Client: My target is a YXWGXW repeat-containing protein from Calditrichota. What is the site like?

Consultant: It spans strands and loops, mixing lysines and arginines with aliphatic and aromatic side chains. All structures and outcomes here are computed, not measured.

Client: The target sequence is: MKKLSFYIVALIFLSGAFMPARAQIVVKTKPLRPRVVVIKPAQPGSNYVWIAGHWVVKNHRYVWKKGRWVKARPHQKWLNGHWKKNRRGWVWVPGRWMKI

My starting nanobody, numbered sequentially along the chain, is: EVQLQASGGGFVQPGGSLRLSCAASGSTFEDYDIGWFRQAPGKEREFVSAIVDGLPTTSYYADSVKGRFTISRDNSKNTVYLQMNSLRAEDTATYYCAPVEVGPEESDYPYWGQGTQVTVSS

Predicted complex (target, then binder):
């Protein structure tokens, strides 16, 4: 059984401001996506944006969340998340909306 | 990881019916959405139907089978079914089941197992 090393990094950028905690962990090896067939049904409407499948931290592990269509936000573009390498391994950078 | 086995194929006359089964073993069946695909000789594999869990659970069908085929799921038996009614000669193919996700672009999937043969012939 292969064990993943878990590191919880809490980044606090603003003193005295309330911010929701966001757990990030560093893994030595990127986890594998589920082996699935990706199908493309009809888009639900003209103002929908695809949010790609991504990783979330649950119980100190990365867990895959499948992609979904969401309603577009006015004047914003969705940017998918991605893996980033640092000196200790890999961390998942979550997706975000960007003003355009 | 889920392991899937398709079964229930056979020979049937046009207008007849068959029910295919996709049985799961290995990982937790309930974590996977399941789809049916088919491949006739000399043709590319094509999407037939999928059942995708959600609130509500959503079923998808290729246009060529809408109104004739019905996909369903029984989690107590770790099985997805494809009820095929009003079968036509062009439904003749090897049928496969696989775990699926909805997405904007189709992907390669090299892990197709053995399928189940459906032959519609007079």
């Amino acid at each position: 059984m292969k064990k993943l090393s878990f590191y919880i990094v809490a980044l606090i950028f603003l003193s005295g401001a309330f911010m929701p905690a966001r757990a990030q962990i560093v893994v030595k090896t990127k986890p594998l996506r589920p082996r699935v067939v990706v199908i493309k049904p009809a888009q639900p409407g003209s103002n929908y944006v695809w949010i790609a499948g991504h990783w979330v931290v649950k119980n100190h592990r990365y867990v895959w969340k499948k992609g979904r269509w969401v309603k577009a936000r006015p004047h914003q573009k969705w940017l998918n998340g991605h893996w980033k390498k640092n000196r200790r391994g890999w961390v998942w950078v979550p997706g975000r909306w960007m003003k355009i | 990881e889920v392991q899937l086995q398709a079964s229930g194929g056979g020979f049937v006359q046009p207008g007849g019916s068959l029910r295919l089964s996709c049985a799961a073993s290995g990982s937790t069946f309930e974590d996977y959405d399941i789809g049916w695909f088919r491949q006739a000789p000399g043709k590319e594999r094509e999407f037939v139907s999928a059942i995708v869990d959600g609130l509500p659970t959503t079923s998808y069908y290729a246009d060529s089978v809408k109104g004739r085929f019905t996909i369903s799921r029984d989690n107590s038996k770790n099985t997805v079914y494809l009820q095929m009614n009003s079968l036509r000669a062009e439904d003749t193919a090897t049928y496969y089941c696989a775990p699926v996700e909805v997405g904007p672009e189709e992907s390669d999937y090299p892990y197709w197992g053995q399928g189940t043969q459906v032959t519609v012939s007079s």

Does T58I, in CDR2, make it bind better?

Consultant: Yes, predicted binding goes up. The starting binder has no reliable pose, whereas this mutant settles with I58 against the target's P44 and W69. A nonpolar side chain plausibly suits those rings better than threonine. This becomes the current lead.

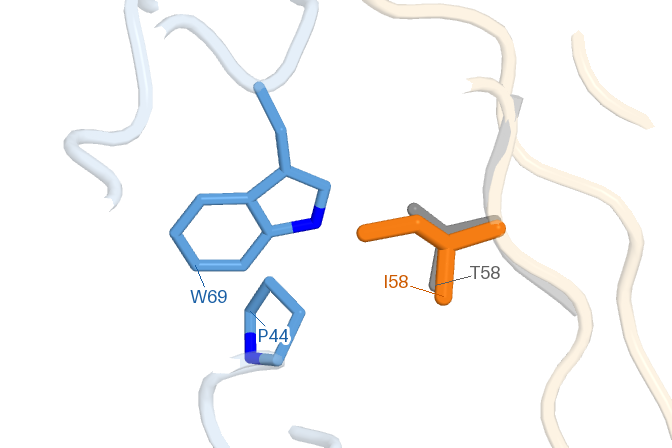
T58I beside target P44 and W69, with the old binder laid onto the new pose, the old side chain gray, the new one orange and target residues blue. Each close-up shows one of several predicted models, with close polar atoms joined by dashes; only those that persist from model to model count as bonds in the text.

Client: Does Y32Q, in CDR1, reduce affinity?

Consultant: Yes, predicted affinity falls sharply. The tyrosine rests on the target's P34, and with glutamine the binder has no dependable pose. Aromatic rings pair well with proline, so this may be an anchor.

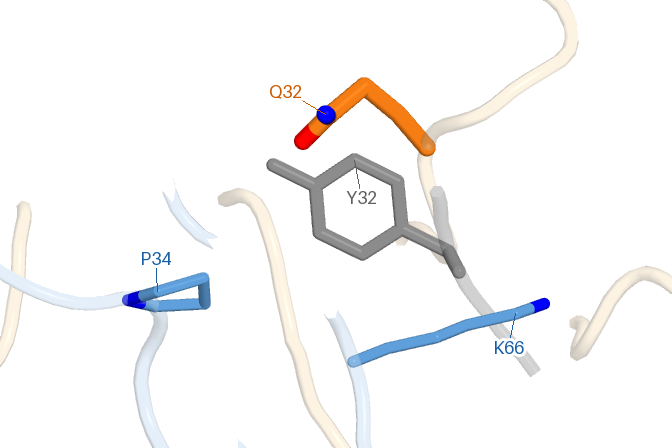
Y32Q with target P34 and K66.

Client: Is D33H, next door, an upgrade over the current lead?

Consultant: Yes, a large predicted upgrade, and we carry it forward. Histidine gives up aspartate's salt bridge to the target's K66, but still lies against that lysine and adds a hydrogen bond to the target's G67 backbone. The binder's E101 also gains contacts with both. That fit seems worth more than the charge pair.

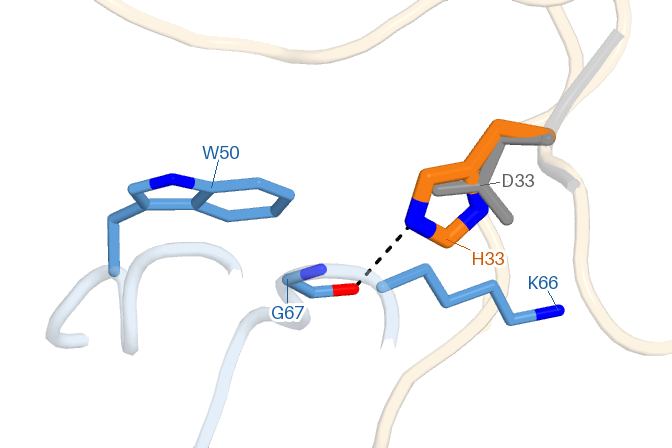
D33H with target W50, K66 and G67.

Client: Does P99M, in CDR3, undermine what the current lead does well?

Consultant: Yes, badly, in the prediction. Methionine keeps proline's contact with the target's V36 and its backbone bond to V37. However, the binder's S107 stops packing on V37 and its D108 loses the target's R35. Proline's rigidity may hold the loop in shape.

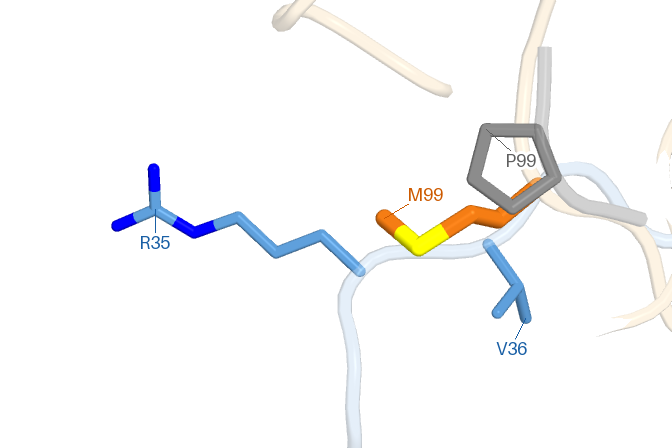
P99M with target R35 and V36.

Client: Does Y109L, also in CDR3, improve binding?

Consultant: No, it is predicted to bind worse. Tyrosine covers the target's R35, V36 and V37, while leucine only grazes R35. The binder's D108 also shifts its salt bridge from R35 to the target's R33. Leucine probably lacks the breadth to cover this stretch.

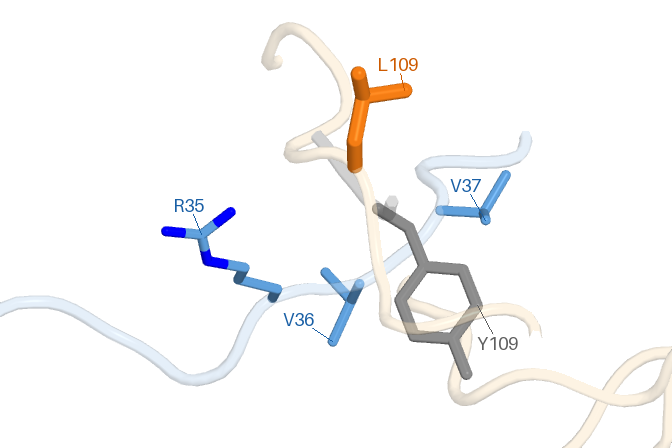
Y109L with target R35, V36 and V37.

Client: Does V100F, in the same loop, cost affinity?

Consultant: Yes, the predicted loss is large. Both side chains touch the target's V37 and I39, but with phenylalanine the binder's V102 loses I39 and its D108 stops packing on the target's R35. The extra bulk may push neighbors out of place.

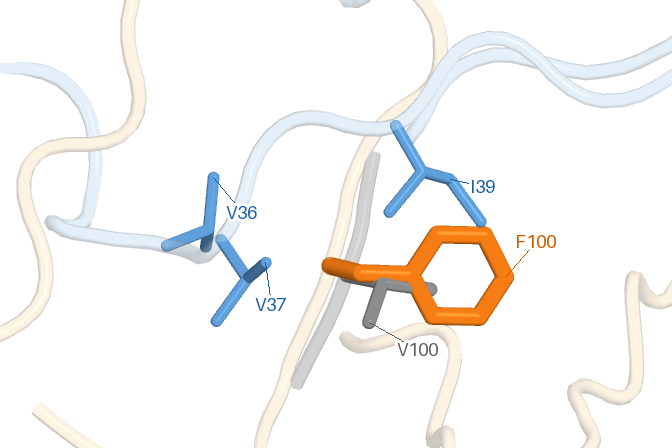
V100F with target V36, V37 and I39.

Client: Is S107W, further along CDR3, a step up?

Consultant: No, it's a predicted step down. Serine touches the target's V37 and hydrogen bonds to the V38 backbone. Tryptophan reaches the target's R33, V36, V38 and W64, but that bond disappears, as does the backbone bond from the binder's D108 to V36. Wider contact apparently cannot replace those bonds.

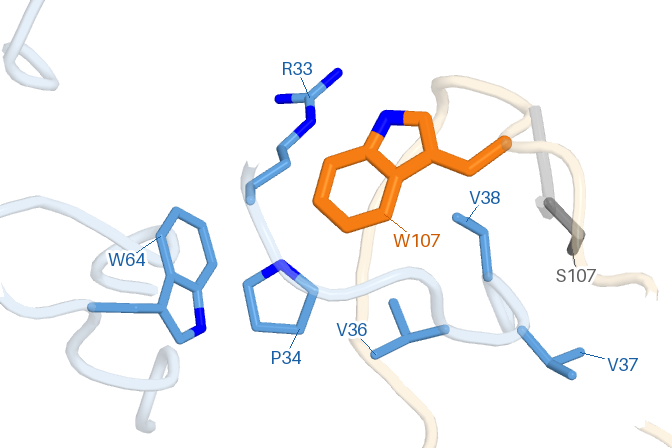
S107W with target R33, V36, V38 and W64.

Client: Does V102I, in CDR3, undermine the current lead?

Consultant: No, it builds on it, with better predicted binding. Isoleucine keeps valine's contacts with the target's I39, P41 and W50, including the backbone's hydrogen bond to W50, and also reaches W69. One extra carbon seems to fill spare hydrophobic room. It joins the current lead.

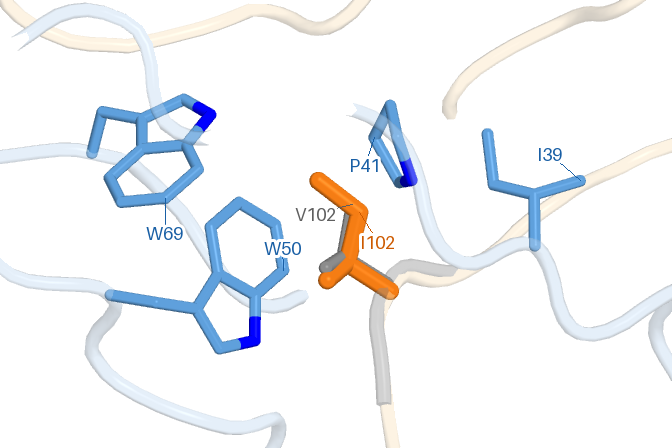
V102I with target I39, P41, W50 and W69.

Client: Does G54E, in CDR2, strengthen binding?

Consultant: No, predicted binding is far weaker. Glycine only brushes the target's R68 and W69. Glutamate lies against R68 without forming a salt bridge, while the binder's L55 loses its backbone bond to W69 and its D53 stops packing on the target's K66. The loop may need glycine's flexibility.

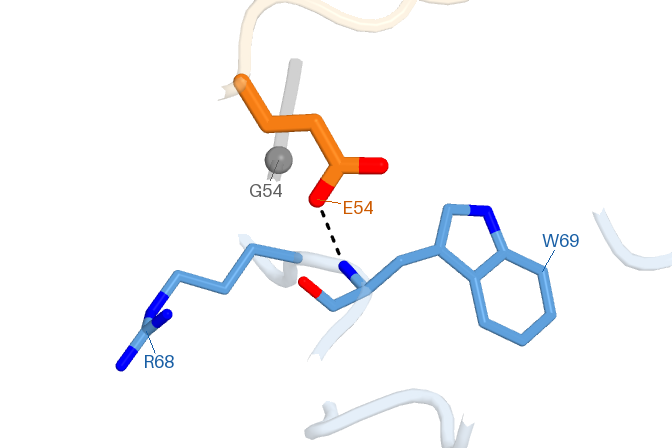
G54E with target R68 and W69.

Client: Does H33D, restoring the original CDR1 residue, lower affinity?

Consultant: Yes, predicted affinity drops steeply. The salt bridge to the target's K66 returns, but histidine's bond to the G67 backbone goes, and the binder's E101 stops packing on the target's V36 and K66. Histidine's advantage holds with I102 present too.

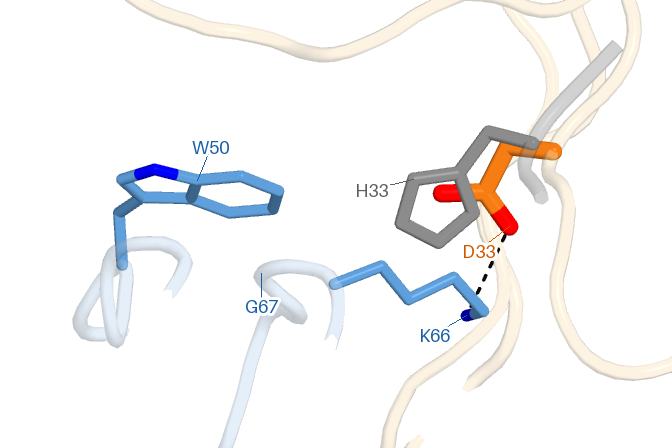
H33D with target W50, K66 and G67.

Client: Is P56V, in CDR2, an upgrade?

Consultant: No, it's predicted to be a sideways move, so proline stays. Either residue rests on the target's Y48, suggesting that a small nonpolar side chain suffices. The binder's L55 loses its backbone bond to the target's W69, at no evident cost.

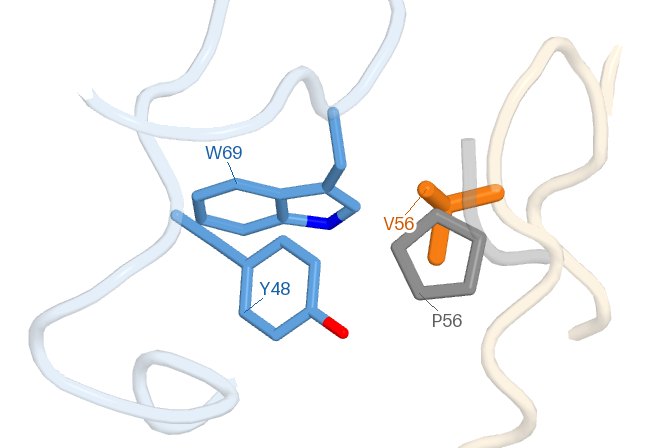
P56V with target Y48 and W69.

Client: Does Y32N, in CDR1, set the current lead back?

Consultant: Yes, predicted binding weakens. Asparagine gives up tyrosine's contact with the target's P34 and merely skims K66. Neither amide, this one or glutamine, replaces the ring, which supports the idea of an aromatic anchor.

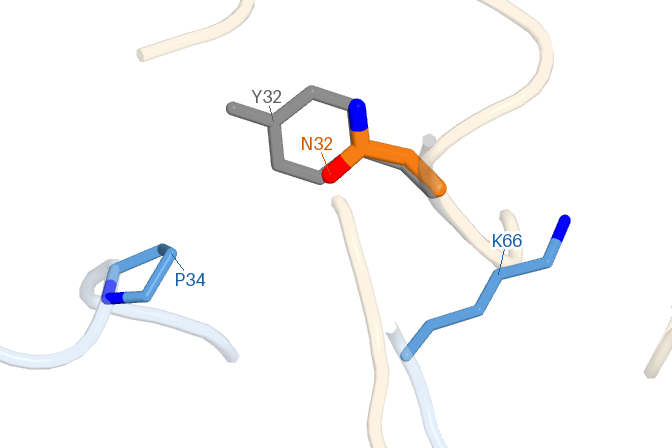
Y32N with target P34 and K66.

Client: Does L55E, in CDR2, help binding?

Consultant: No, it is expected to bind worse. Glutamate keeps leucine's backbone bond to the target's W69. The losses lie in CDR3, where the binder's S107, D108 and Y111 drop hydrogen bonds to the target's V38, V36 and R35, though S107 gains one to V36. The local contacts don't explain this.

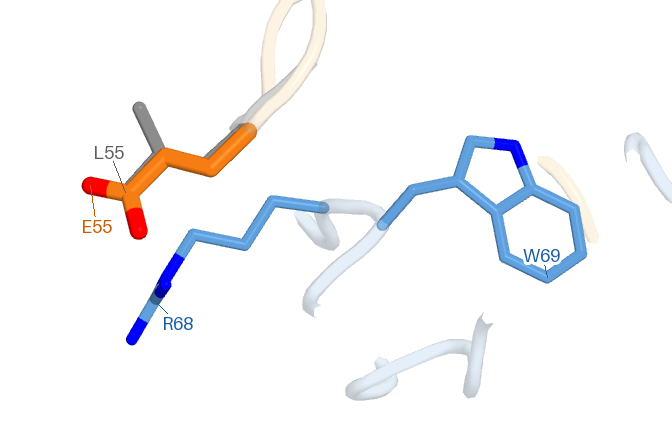
L55E with target R68 and W69.

Client: Does L55G reduce affinity?

Consultant: No, predicted affinity stays about the same, and we keep leucine. Glycine loses the backbone bond and hardly meets the target's R68 and W69, while the binder's P56 takes over from I58 against W69. Leucine's side chain looks dispensable, so glutamate's penalty probably comes from something it adds, perhaps charge.

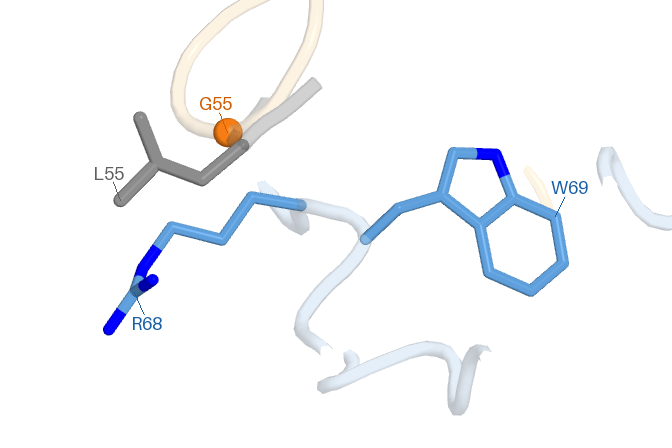
L55G with target R68 and W69.

Client: Is V52A, also in CDR2, an improvement?

Consultant: No, it's a major predicted downgrade. Valine sits against the target's W50, whereas alanine makes no lasting contact. The binder's H33 picks up W50, but its Y109 comes off the target's R35 and V36. Alanine seems too short to support this hydrophobic patch.

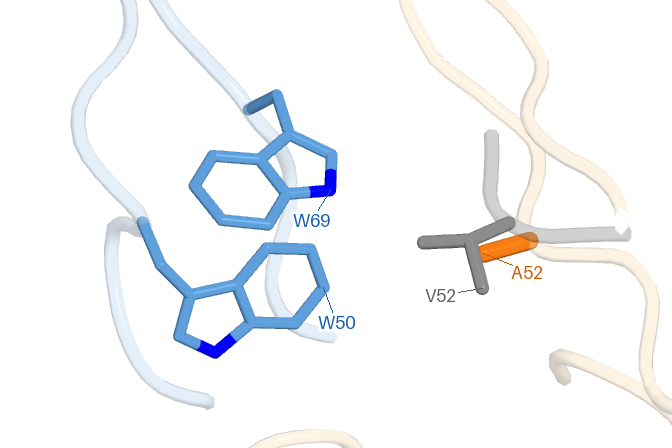
V52A with target W50 and W69.

Client: Does D31S, in CDR1, undermine the current lead?

Consultant: Yes, severely, according to the prediction. Both residues only graze the target's K66, though the binder's Y111 loses its hold on the target's R35. Direct contacts don't account for so large a drop. Losing a negative charge near a basic surface might contribute.

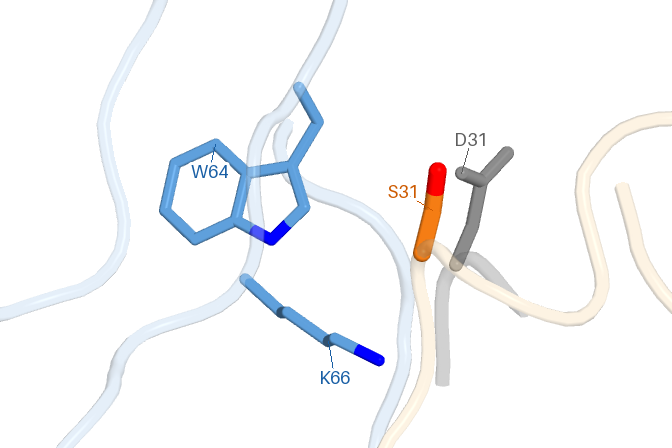
D31S with target W64 and K66.

Client: Does D53R, in CDR2, give tighter binding?

Consultant: No, predicted binding is much worse. Aspartate lies against the target's K66 and forms a salt bridge with it, while the arginine mutant has no trustworthy pose. A positive charge is probably repelled by K66 and its basic neighbors.

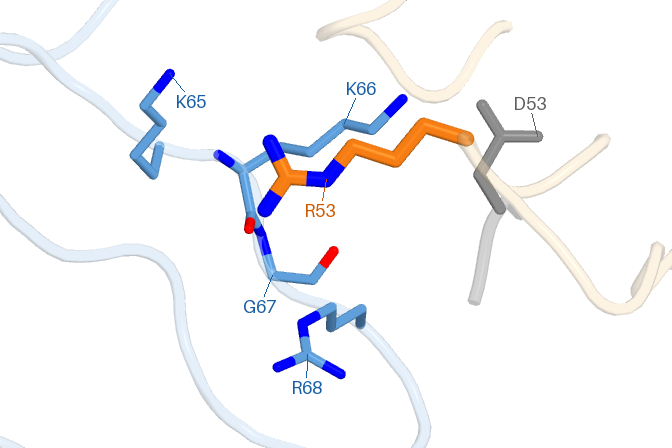
D53R laid onto the earlier design's pose, with target K65, K66, G67 and R68.

Client: Does I102F, in CDR3, reduce affinity?

Consultant: Yes, by a wide predicted margin. Phenylalanine touches the same target residues as isoleucine, I39, P41, W50 and W69, but the backbone's hydrogen bond to W50 is lost. This space apparently accepts valine, fits isoleucine better and is crowded by a ring.

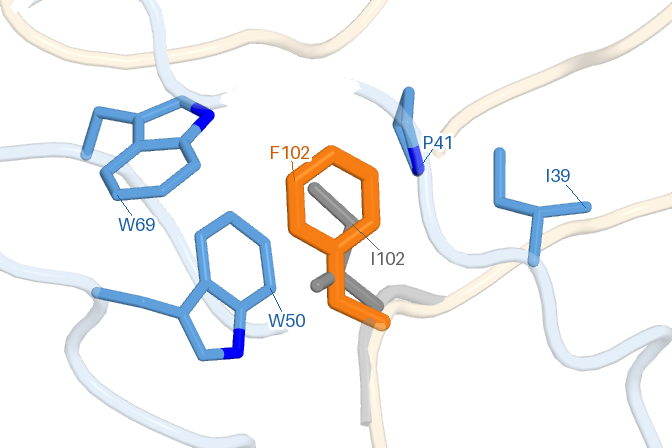
I102F with target I39, P41, W50 and W69.

Client: Which design comes out best overall?

Consultant: T58I+D33H+V102I, which has a confidently modelled interface and is predicted to bind far better than the start.

Its sequence is: EVQLQASGGGFVQPGGSLRLSCAASGSTFEDYHIGWFRQAPGKEREFVSAIVDGLPTISYYADSVKGRFTISRDNSKNTVYLQMNSLRAEDTATYYCAPVEIGPEESDYPYWGQGTQVTVSS

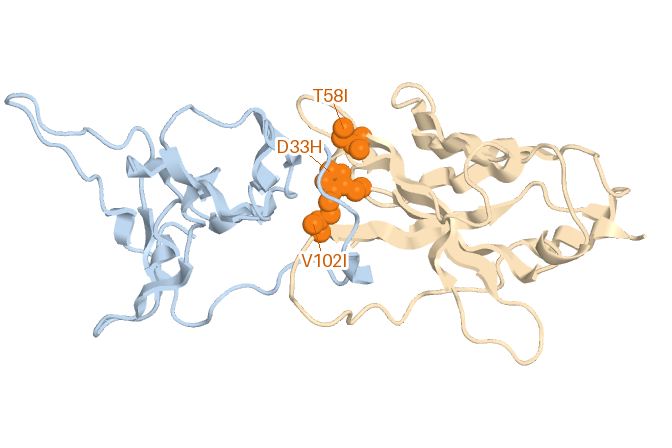
The whole final complex, with the target pale blue, the binder pale orange and side chains that differ from the start as orange spheres.

Client: So what does this target want from a binder?

Consultant: The predictions favor a CDR3 that runs along the target from R35 to I39, with backbone hydrogen bonds from the binder's P99, E101, G103 and D108. In that loop they prefer proline at 99, a compact valine at 100, a small hydrogen-bonding serine at 107 and a broad tyrosine at 109.

They also favor branched aliphatic side chains against the target's tryptophans: the binder's V52 on W50, I58 on W69 and I102 on both. Around the target's K66, they prefer histidine at binder position 33 and aspartate at 53, with D31 retained. The binder's Y32 supplies a ring for the target's P34, and 54 is best left as glycine. Binder positions 55 and 56 are more forgiving, although glutamate at 55 is disfavored.

The predictions argue against bulky aromatics at binder positions 100, 102 and 107, trimming 52, replacing the tyrosines at 32 and 109 with smaller residues, and a positive charge at 53. Nor do they reward acids everywhere on this basic target, since histidine at 33 outperforms an aspartate that makes a salt bridge.